# Nanobody mutations against a bacterial cytochrome c-552/4 domain-containing protein

Target sequence, possibly a single domain of the protein: MKRRFSPLVLLSTLALATGLIGQDFTYVGAAKCAICHKTEKQGQQYPIWQGTKHSQSFAALSSPQAAVVAKQANVQNPVESLDCLKCHAPLYEKAAELKAEGVTCEVCHGPGSEYKKLNIMKDKALSKQNGLIIYDSQDAIQKQCLTCHANAHGKSFDFAAALEKIKHNKPAE

Starting nanobody, numbered sequentially along the chain: DVQLQESGGGLVQAGGSLRLSCAASGSVSKFLYLGWWRQAPGKEREFVARILGGEYTNLADSVKGRFTISIDSAENTLALQMNRLKPEDTAVYYCFAAKISAYWGQGTQVTVSS

Folding the sequences together gives this model.
Amino acid sequence: MKRRFSPLVLLSTLALATGLIGQDFTYVGAAKCAICHKTEKQGQQYPIWQGTKHSQSFAALSSPQAAVVAKQANVQNPVESLDCLKCHAPLYEKAAELKAEGVTCEVCHGPGSEYKKLNIMKDKALSKQNGLIIYDSQDAIQKQCLTCHANAHGKSFDFAAALEKIKHNKPAE
Amino acid sequence: DVQLQESGGGLVQAGGSLRLSCAASGSVSKFLYLGWWRQAPGKEREFVARILGGEYTNLADSVKGRFTISIDSAENTLALQMNRLKPEDTAVYYCFAAKISAYWGQGTQVTVSS
Repeated sequence: MKRRFSPLVLLSTLALATGLIGQDFTYVGAAKCAICHKTEKQGQQYPIWQGTKHSQSFAALSSPQAAVVAKQANVQNPVESLDCLKCHAPLYEKAAELKAEGVTCEVCHGPGSEYKKLNIMKDKALSKQNGLIIYDSQDAIQKQCLTCHANAHGKSFDFAAALEKIKHNKPAE
Repeated sequence: DVQLQESGGGLVQAGGSLRLSCAASGSVSKFLYLGWWRQAPGKEREFVARILGGEYTNLADSVKGRFTISIDSAENTLALQMNRLKPEDTAVYYCFAAKISAYWGQGTQVTVSS
């Protein structure tokens, strides 16, 4: 008795789609930026950031001074409060292990898992395609600042003065 | 919960040296932020020094060139070497450690006499 085979040969095409799942870019931490953004020749972006209040913003939530602010705002524990963390440690949700760095490079520039790679970082267009946010106007910069600085703690925000404190331009070369 | 305990404080003459140590109930290498802060009487607590990711150090301008922060892996401690001490360095020194949560030590007094 001869067995007849059905032509079920259409199974091979499903395996090709797995490589196109959109990978989320992930946060790597400010320390990874220091590898190439530390020296005078590189422009000292990392040391400049270390000297700003942004690098201390999570630690500030644990200070005696923060306890006064938290009491006035009816906040029990500032280091666990989303109302505090959204500005003092903005990566609290997406990269909780990085909270202690505060407001980092990746808060403004986006998650660096791909654009930190040398072959990507040295190509501006490729870096932007791989998650780097570049601010090409003062209006764009100010909009980013105001996500936290609009009426923060009842204080006005002087954008021009603030920008001077945190700017970290590349060297002219 | 993590407990931090400072040691090595004391009285020293100006120009002298002290080494502070901070022991943790767990491994110090697990923290992203390890640092020292200080508080003089009637003043706000201020930053002194930190290590981020066990590698990248930063010091306050007032102590650069005089203080060194390090991790002693053998002792499982965070250390602050303080050289050429000035009367202005008189304060309670606090160990601070953070990753997801933040922890302070009880503090150790440093008094620098003129």

All structures and binding effects here are computational predictions, not measurements.

## The CDR2 and CDR3 loops

Where does a binder with Tyr56Val and Asn58Leu land relative to the starting design? Far below it in predicted binding, so the starting design stays. In CDR2, Tyr56 rests against target Ala31, Ala34 and Tyr46, while Asn58 meets target Gln50. The variant has no reliable placement. Valine may be too small to replace the ring, but this step cannot separate the two mutations.

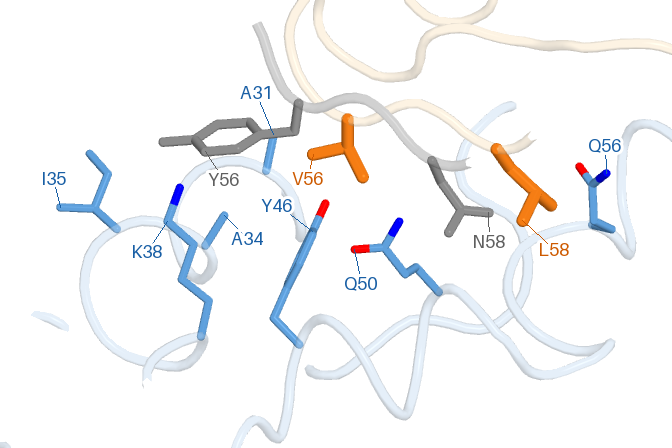
Tyr56Val and Asn58Leu, with old side chains gray, new ones orange, and target residues including Ala31, Tyr46 and Gln50 blue. The close-ups each come from a single predicted structure, whose polar contacts are dashed; the text counts only contacts that most of the models share.

Is Ala102Lys harmful or helpful to the complex? Very harmful in the prediction, and it is dropped. The binder's Ala102, in CDR3, only grazes target Phe58 and Ser62, yet with lysine the binding mode becomes uncertain. A long, charged side chain may not fit there.

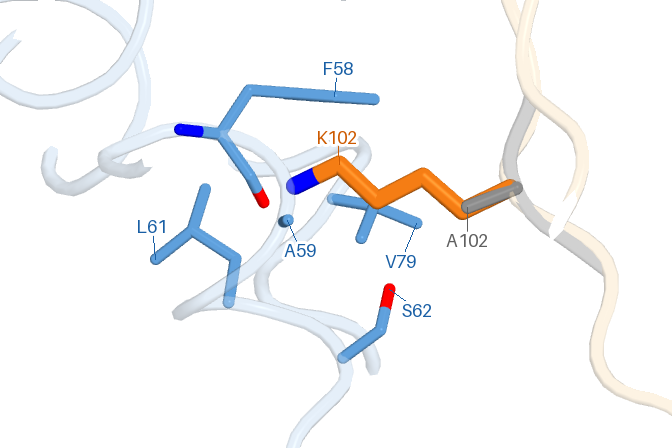
Ala102Lys laid onto the earlier design's pose, near target Phe58 and Ser62.

## Around target Gln50 and Tyr46

Which direction does predicted binding move with Asn58Tyr? Upward, making this the best design so far. Asparagine touches target Gln50, whereas tyrosine also covers Gly51. Glycine leaves a helix's backbone exposed, which plausibly suits a flat ring. The gain comes although binder Arg50 loses hydrogen bonds to target Gln56 and the Ser55 backbone.

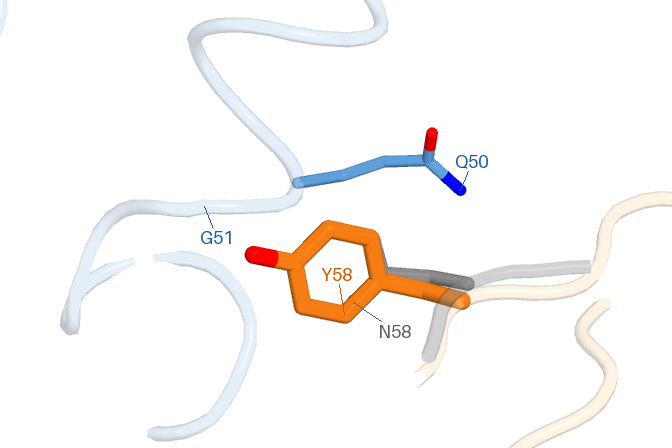
Asn58Tyr beside target Gln50 and Gly51.

How does Tyr58Trp with Ser101Arg compare with the best design so far? It is predicted to bind less well and is set aside. Tryptophan adds target Pro47 to the Gln50 and Gly51 contacts. Binder Ser101 brushes target Glu80, while arginine finds no steady partner. The arginine may be the burden, but neither mutation is tried alone.

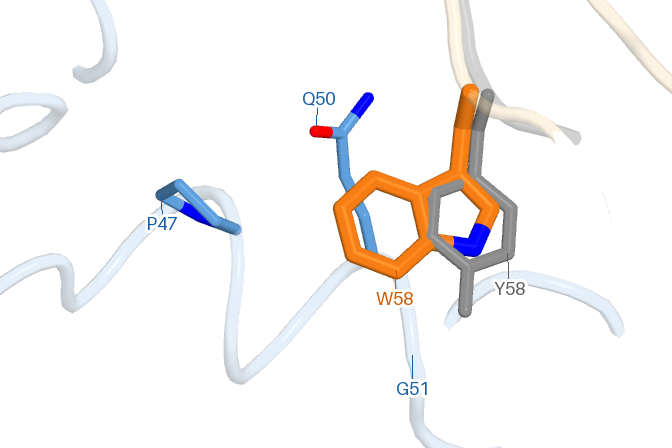
Tyr58Trp with target Pro47, Gln50 and Gly51.

Does Arg50Gln help or harm the modelled complex? Neither; it is roughly neutral, and the binder keeps Arg50. Arginine's hydrogen bond to target Ser55 gives way to faint contact with target Gln50, Ser55 and Gln56. Binder Tyr33 also loses its bond to Gln56, but new backbone hydrogen bonds from binder Arg45 and Tyr56 may compensate.

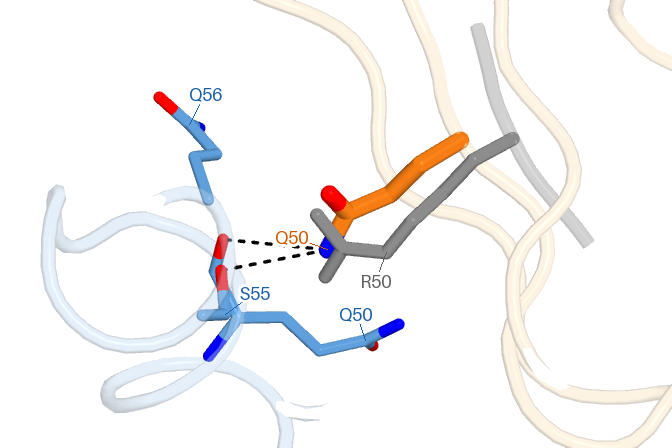
The binder's Arg50Gln near target Gln50, Ser55 and Gln56.

Which way do Leu52Ile and Tyr56Leu take predicted binding? Sharply downward, so neither is kept. Binder Leu52 lies against target Trp49, and Tyr56 against Ala31, Ala34 and Tyr46, but the variant cannot be placed with confidence. Both replacements are hydrophobic, suggesting that shape matters at one or both positions.

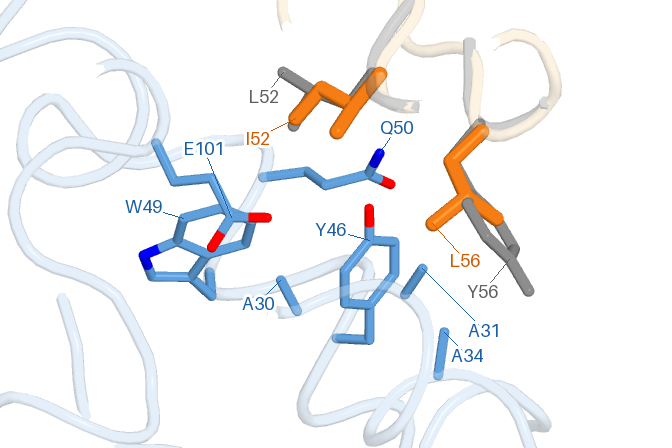
Leu52Ile and Tyr56Leu among target Ala31, Ala34, Tyr46 and Trp49.

## Around target Ala59, Lys99 and Gly51

Where does the variant with Phe96Val and Ile100Ser land? Far below the best design so far in predicted binding, and it is discarded. Binder Phe96 covers target Ala59, and the Ile100 backbone hydrogen-bonds to target Lys99. No dependable complex emerges afterward. Serine could still make a backbone bond, so lost side-chain bulk at either position is a likelier cause.

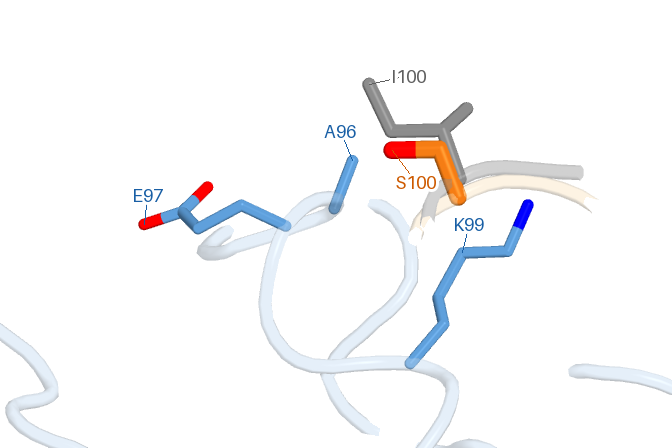
Ile100Ser near target Ala96, Glu97 and Lys99.

Is Tyr58Asp helpful or harmful? Harmful to predicted binding, so the binder retains Tyr58. Aspartate hydrogen-bonds to target Tyr46 and still touches Gln50, but no longer covers Gly51. Binder Leu32 and Tyr33 also lose their packing against target Ala100 and Ala59, respectively. The new bond apparently does not repay removing the ring and partly burying a charge.

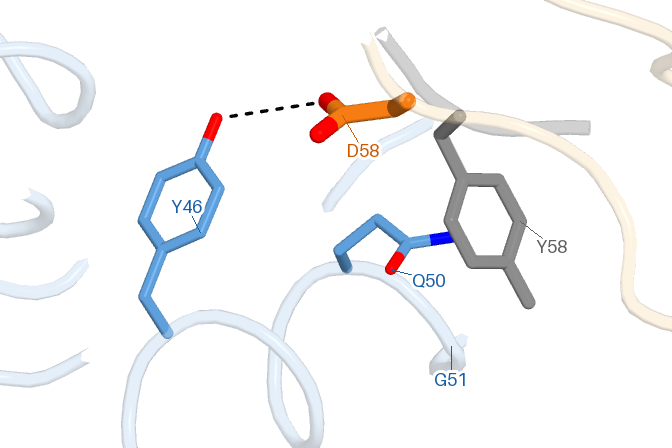
Tyr58Asp with target Tyr46, Gln50 and Gly51.

How does computed binding shift with Tyr33Trp and Thr57Trp? Steeply downward, and both are dropped. In CDR1, Tyr33 hydrogen-bonds to target Gln56 and touches Ala59; tryptophan trades these for target Ala100. Binder residue 57 only skims target Gln50 in either form. Binder Glu44 also loses its hydrogen bond to target Gln65. The lost bonds may contribute, though neither mutation is isolated.

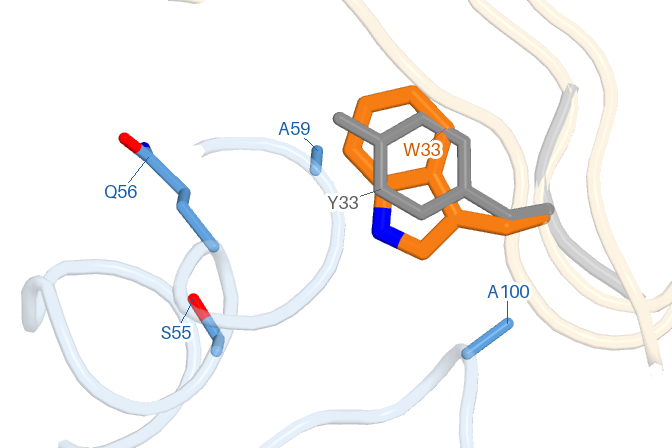
Tyr33Trp near target Gln56, Ala59 and Ala100.

Where does Tyr58Lys stand against the best design so far? Far below it in the prediction, so tyrosine stays. The ring's contact with target Gln50 and Gly51 gives way to an uncertain binding mode. Together with the aspartate result, this suggests the patch prefers an aromatic face to either charge.

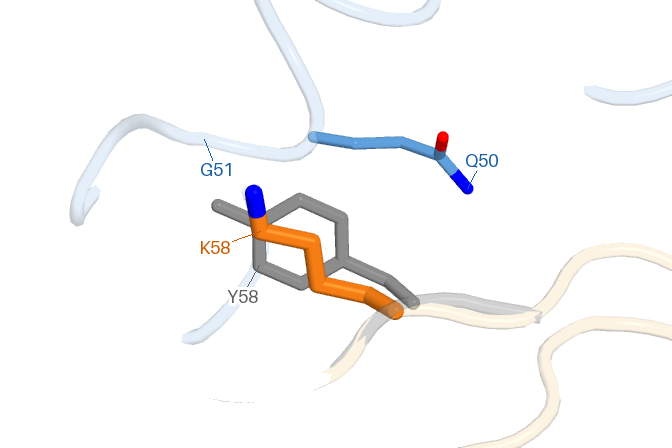
Tyr58Lys beside target Gln50 and Gly51.

Do Tyr58Trp and Ile100Thr together harm or help the modelled complex? They help, and both are carried forward. Trp58 keeps tyrosine's contacts, reaches target Pro47 and hydrogen-bonds to the Gln50 backbone. Thr100 preserves the backbone bond to target Lys99 and adds packing against Ala96, while binder Arg50 regains its bond to target Gln56. Since Trp58 fares worse when paired with Ser101Arg, the credit belongs to this combination.

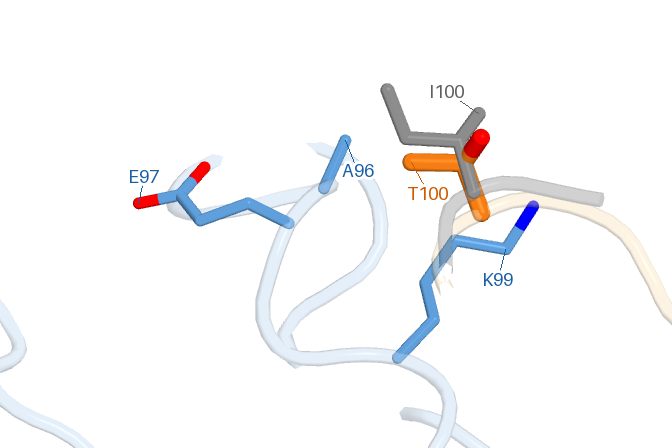
Ile100Thr with target Ala96, Glu97 and Lys99.

## Around target Phe58 and Glu101

Which direction does predicted binding take with Ala98Val? Far downward, so alanine remains. Binder Ala98 sits against target Phe58, and the valine variant finds no convincing fit. The space probably accepts a methyl group but not a branched side chain.

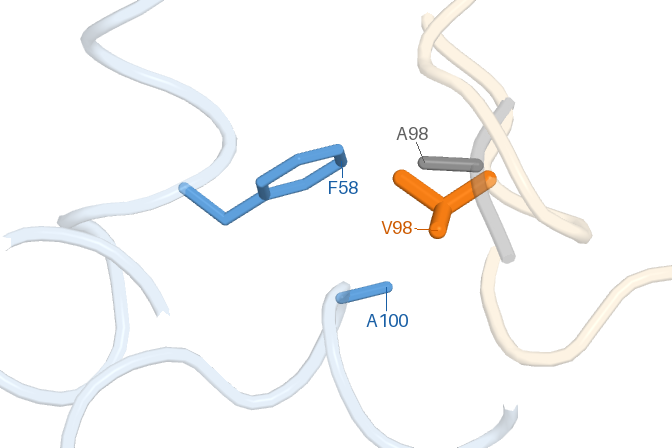
Ala98Val laid onto the earlier design's pose, near target Phe58 and Ala100.

Where do Leu32Glu and Tyr56Val leave the binder? Far behind the best design so far in predicted binding, and neither is kept. Binder Leu32 nestles against target Leu98, Ala100 and Glu101, and Tyr56 against Ala31, Ala34 and Tyr46. The variant's placement is unreliable. Glutamate might be repelled by Glu101, but losing the tyrosine could also explain the result.

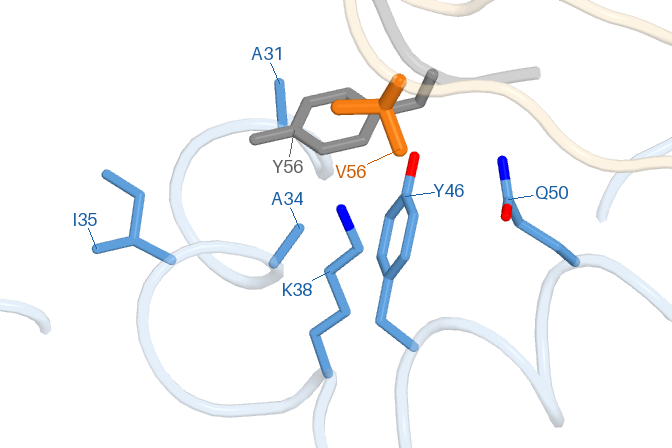
Tyr56Val near target Ala31, Ala34 and Tyr46.

Is Leu52Ile with Tyr56Ala helpful or harmful? Very harmful by prediction, and the pair is discarded. Packing against target Trp49 and the Ala31, Ala34 and Tyr46 patch gives way to a poorly defined complex. Every step removing binder Tyr56 fares badly, which suggests its ring matters, although another mutation always accompanies the loss.

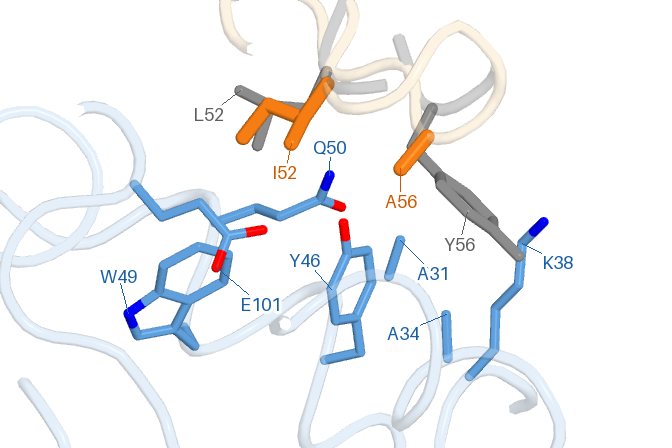
Leu52Ile and Tyr56Ala with target Ala31, Ala34, Tyr46 and Trp49.

Which way does expected binding move with Ser101Thr? Nowhere; it stays about flat, and the binder keeps serine. Both residues lightly touch target Phe58 and Glu80. Threonine also brushes Val79, while binder Thr100 loses its packing against target Ala96. This peripheral position seems to accept either small polar residue.

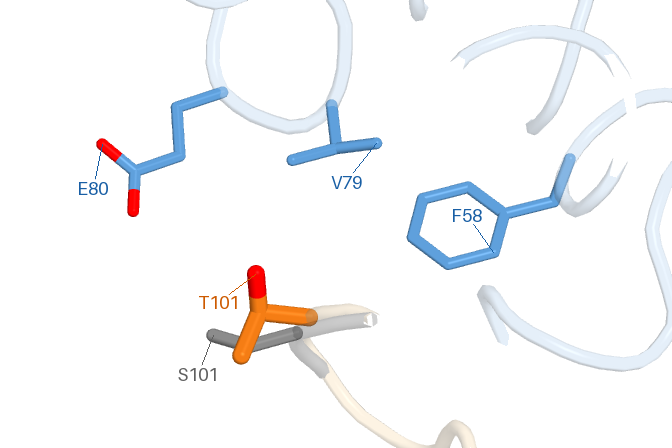
Ser101Thr beside target Phe58, Val79 and Glu80.

## CDR2 near target Trp49 and Ser55

Where does Leu52Met land relative to the best design so far? Above it in predicted binding, so methionine is carried forward. Leucine contacts target Trp49, whereas methionine lies against target Glu101. Its flexible, unbranched chain may settle more comfortably here. The contacts alone do not explain the gain, especially as binder Arg50 loses its bond to target Gln56.

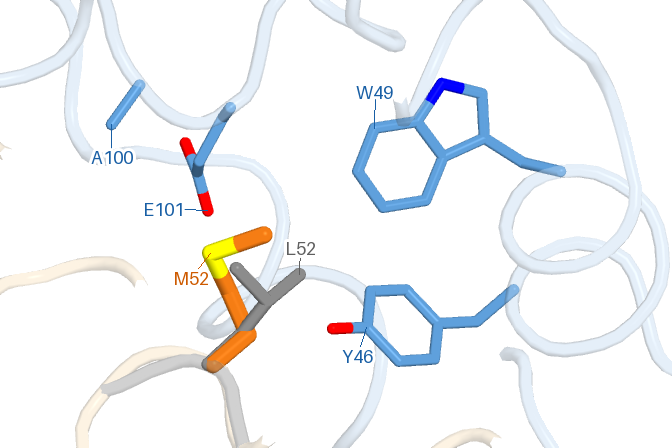
Leu52Met among target Tyr46, Trp49, Ala100 and Glu101.

Does Arg50Thr help or harm the predicted complex? It harms it greatly, so arginine stays. Binder Arg50 hydrogen-bonds to target Ser55 and the backbone of target Gln50; with threonine, no trustworthy arrangement appears. Glutamine is tolerated in an earlier design, so threonine's short, branched shape may matter more than the lost charge.

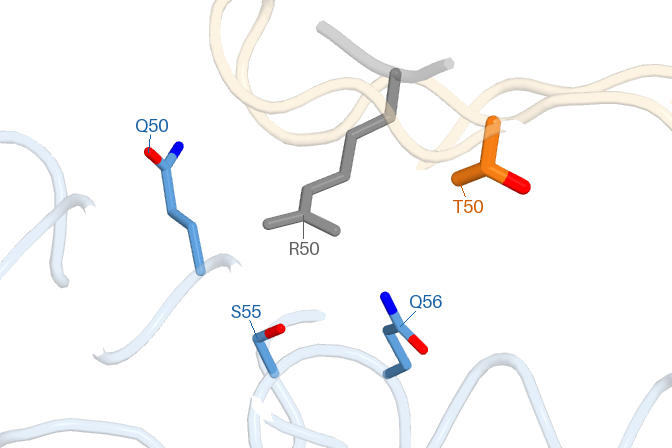
The binder's Arg50Thr near target Gln50, Ser55 and Gln56.

## The whole interface

The best design overall carries Leu52Met, Asn58Trp and Ile100Thr. It is predicted to bind far better than the starting design, with a confidently modelled interface.

Final sequence: DVQLQESGGGLVQAGGSLRLSCAASGSVSKFLYLGWWRQAPGKEREFVARIMGGEYTWLADSVKGRFTISIDSAENTLALQMNRLKPEDTAVYYCFAAKTSAYWGQGTQVTVSS

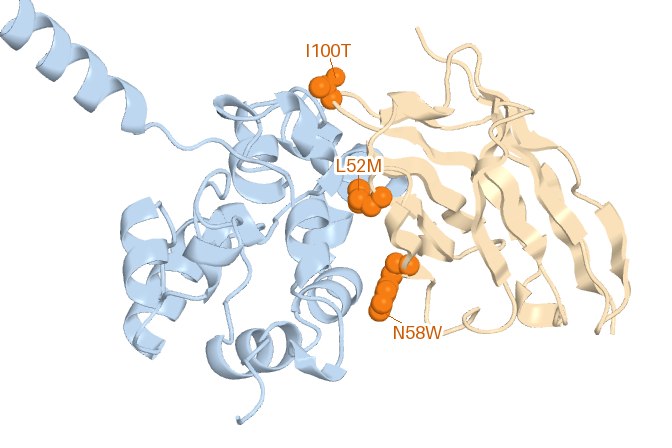
The final complex, with the target pale blue, the binder pale orange and side chains that differ from the start as orange spheres.

In the binder's CDR2, the predictions favor an aromatic residue at 58 over target Gln50 and Gly51, methionine at 52, and a long polar side chain at 50. They also favor small residues in CDR3: alanine at 98 and 102, serine or threonine at 101, and threonine at 100 when paired with Trp58.

Paired mutations suggest, less firmly, keeping binder Leu32, Tyr33, Tyr56 and Phe96 for their hydrophobic and aromatic packing. Binder Lys99 and framework residues Trp37, Glu44, Arg45, Phe47 and Trp104 also contact the target, but no step tests them.

The predictions argue against a charge at binder position 58, threonine at 50, valine at 98, lysine at 102 and, probably, any aliphatic replacement for the ring at 56.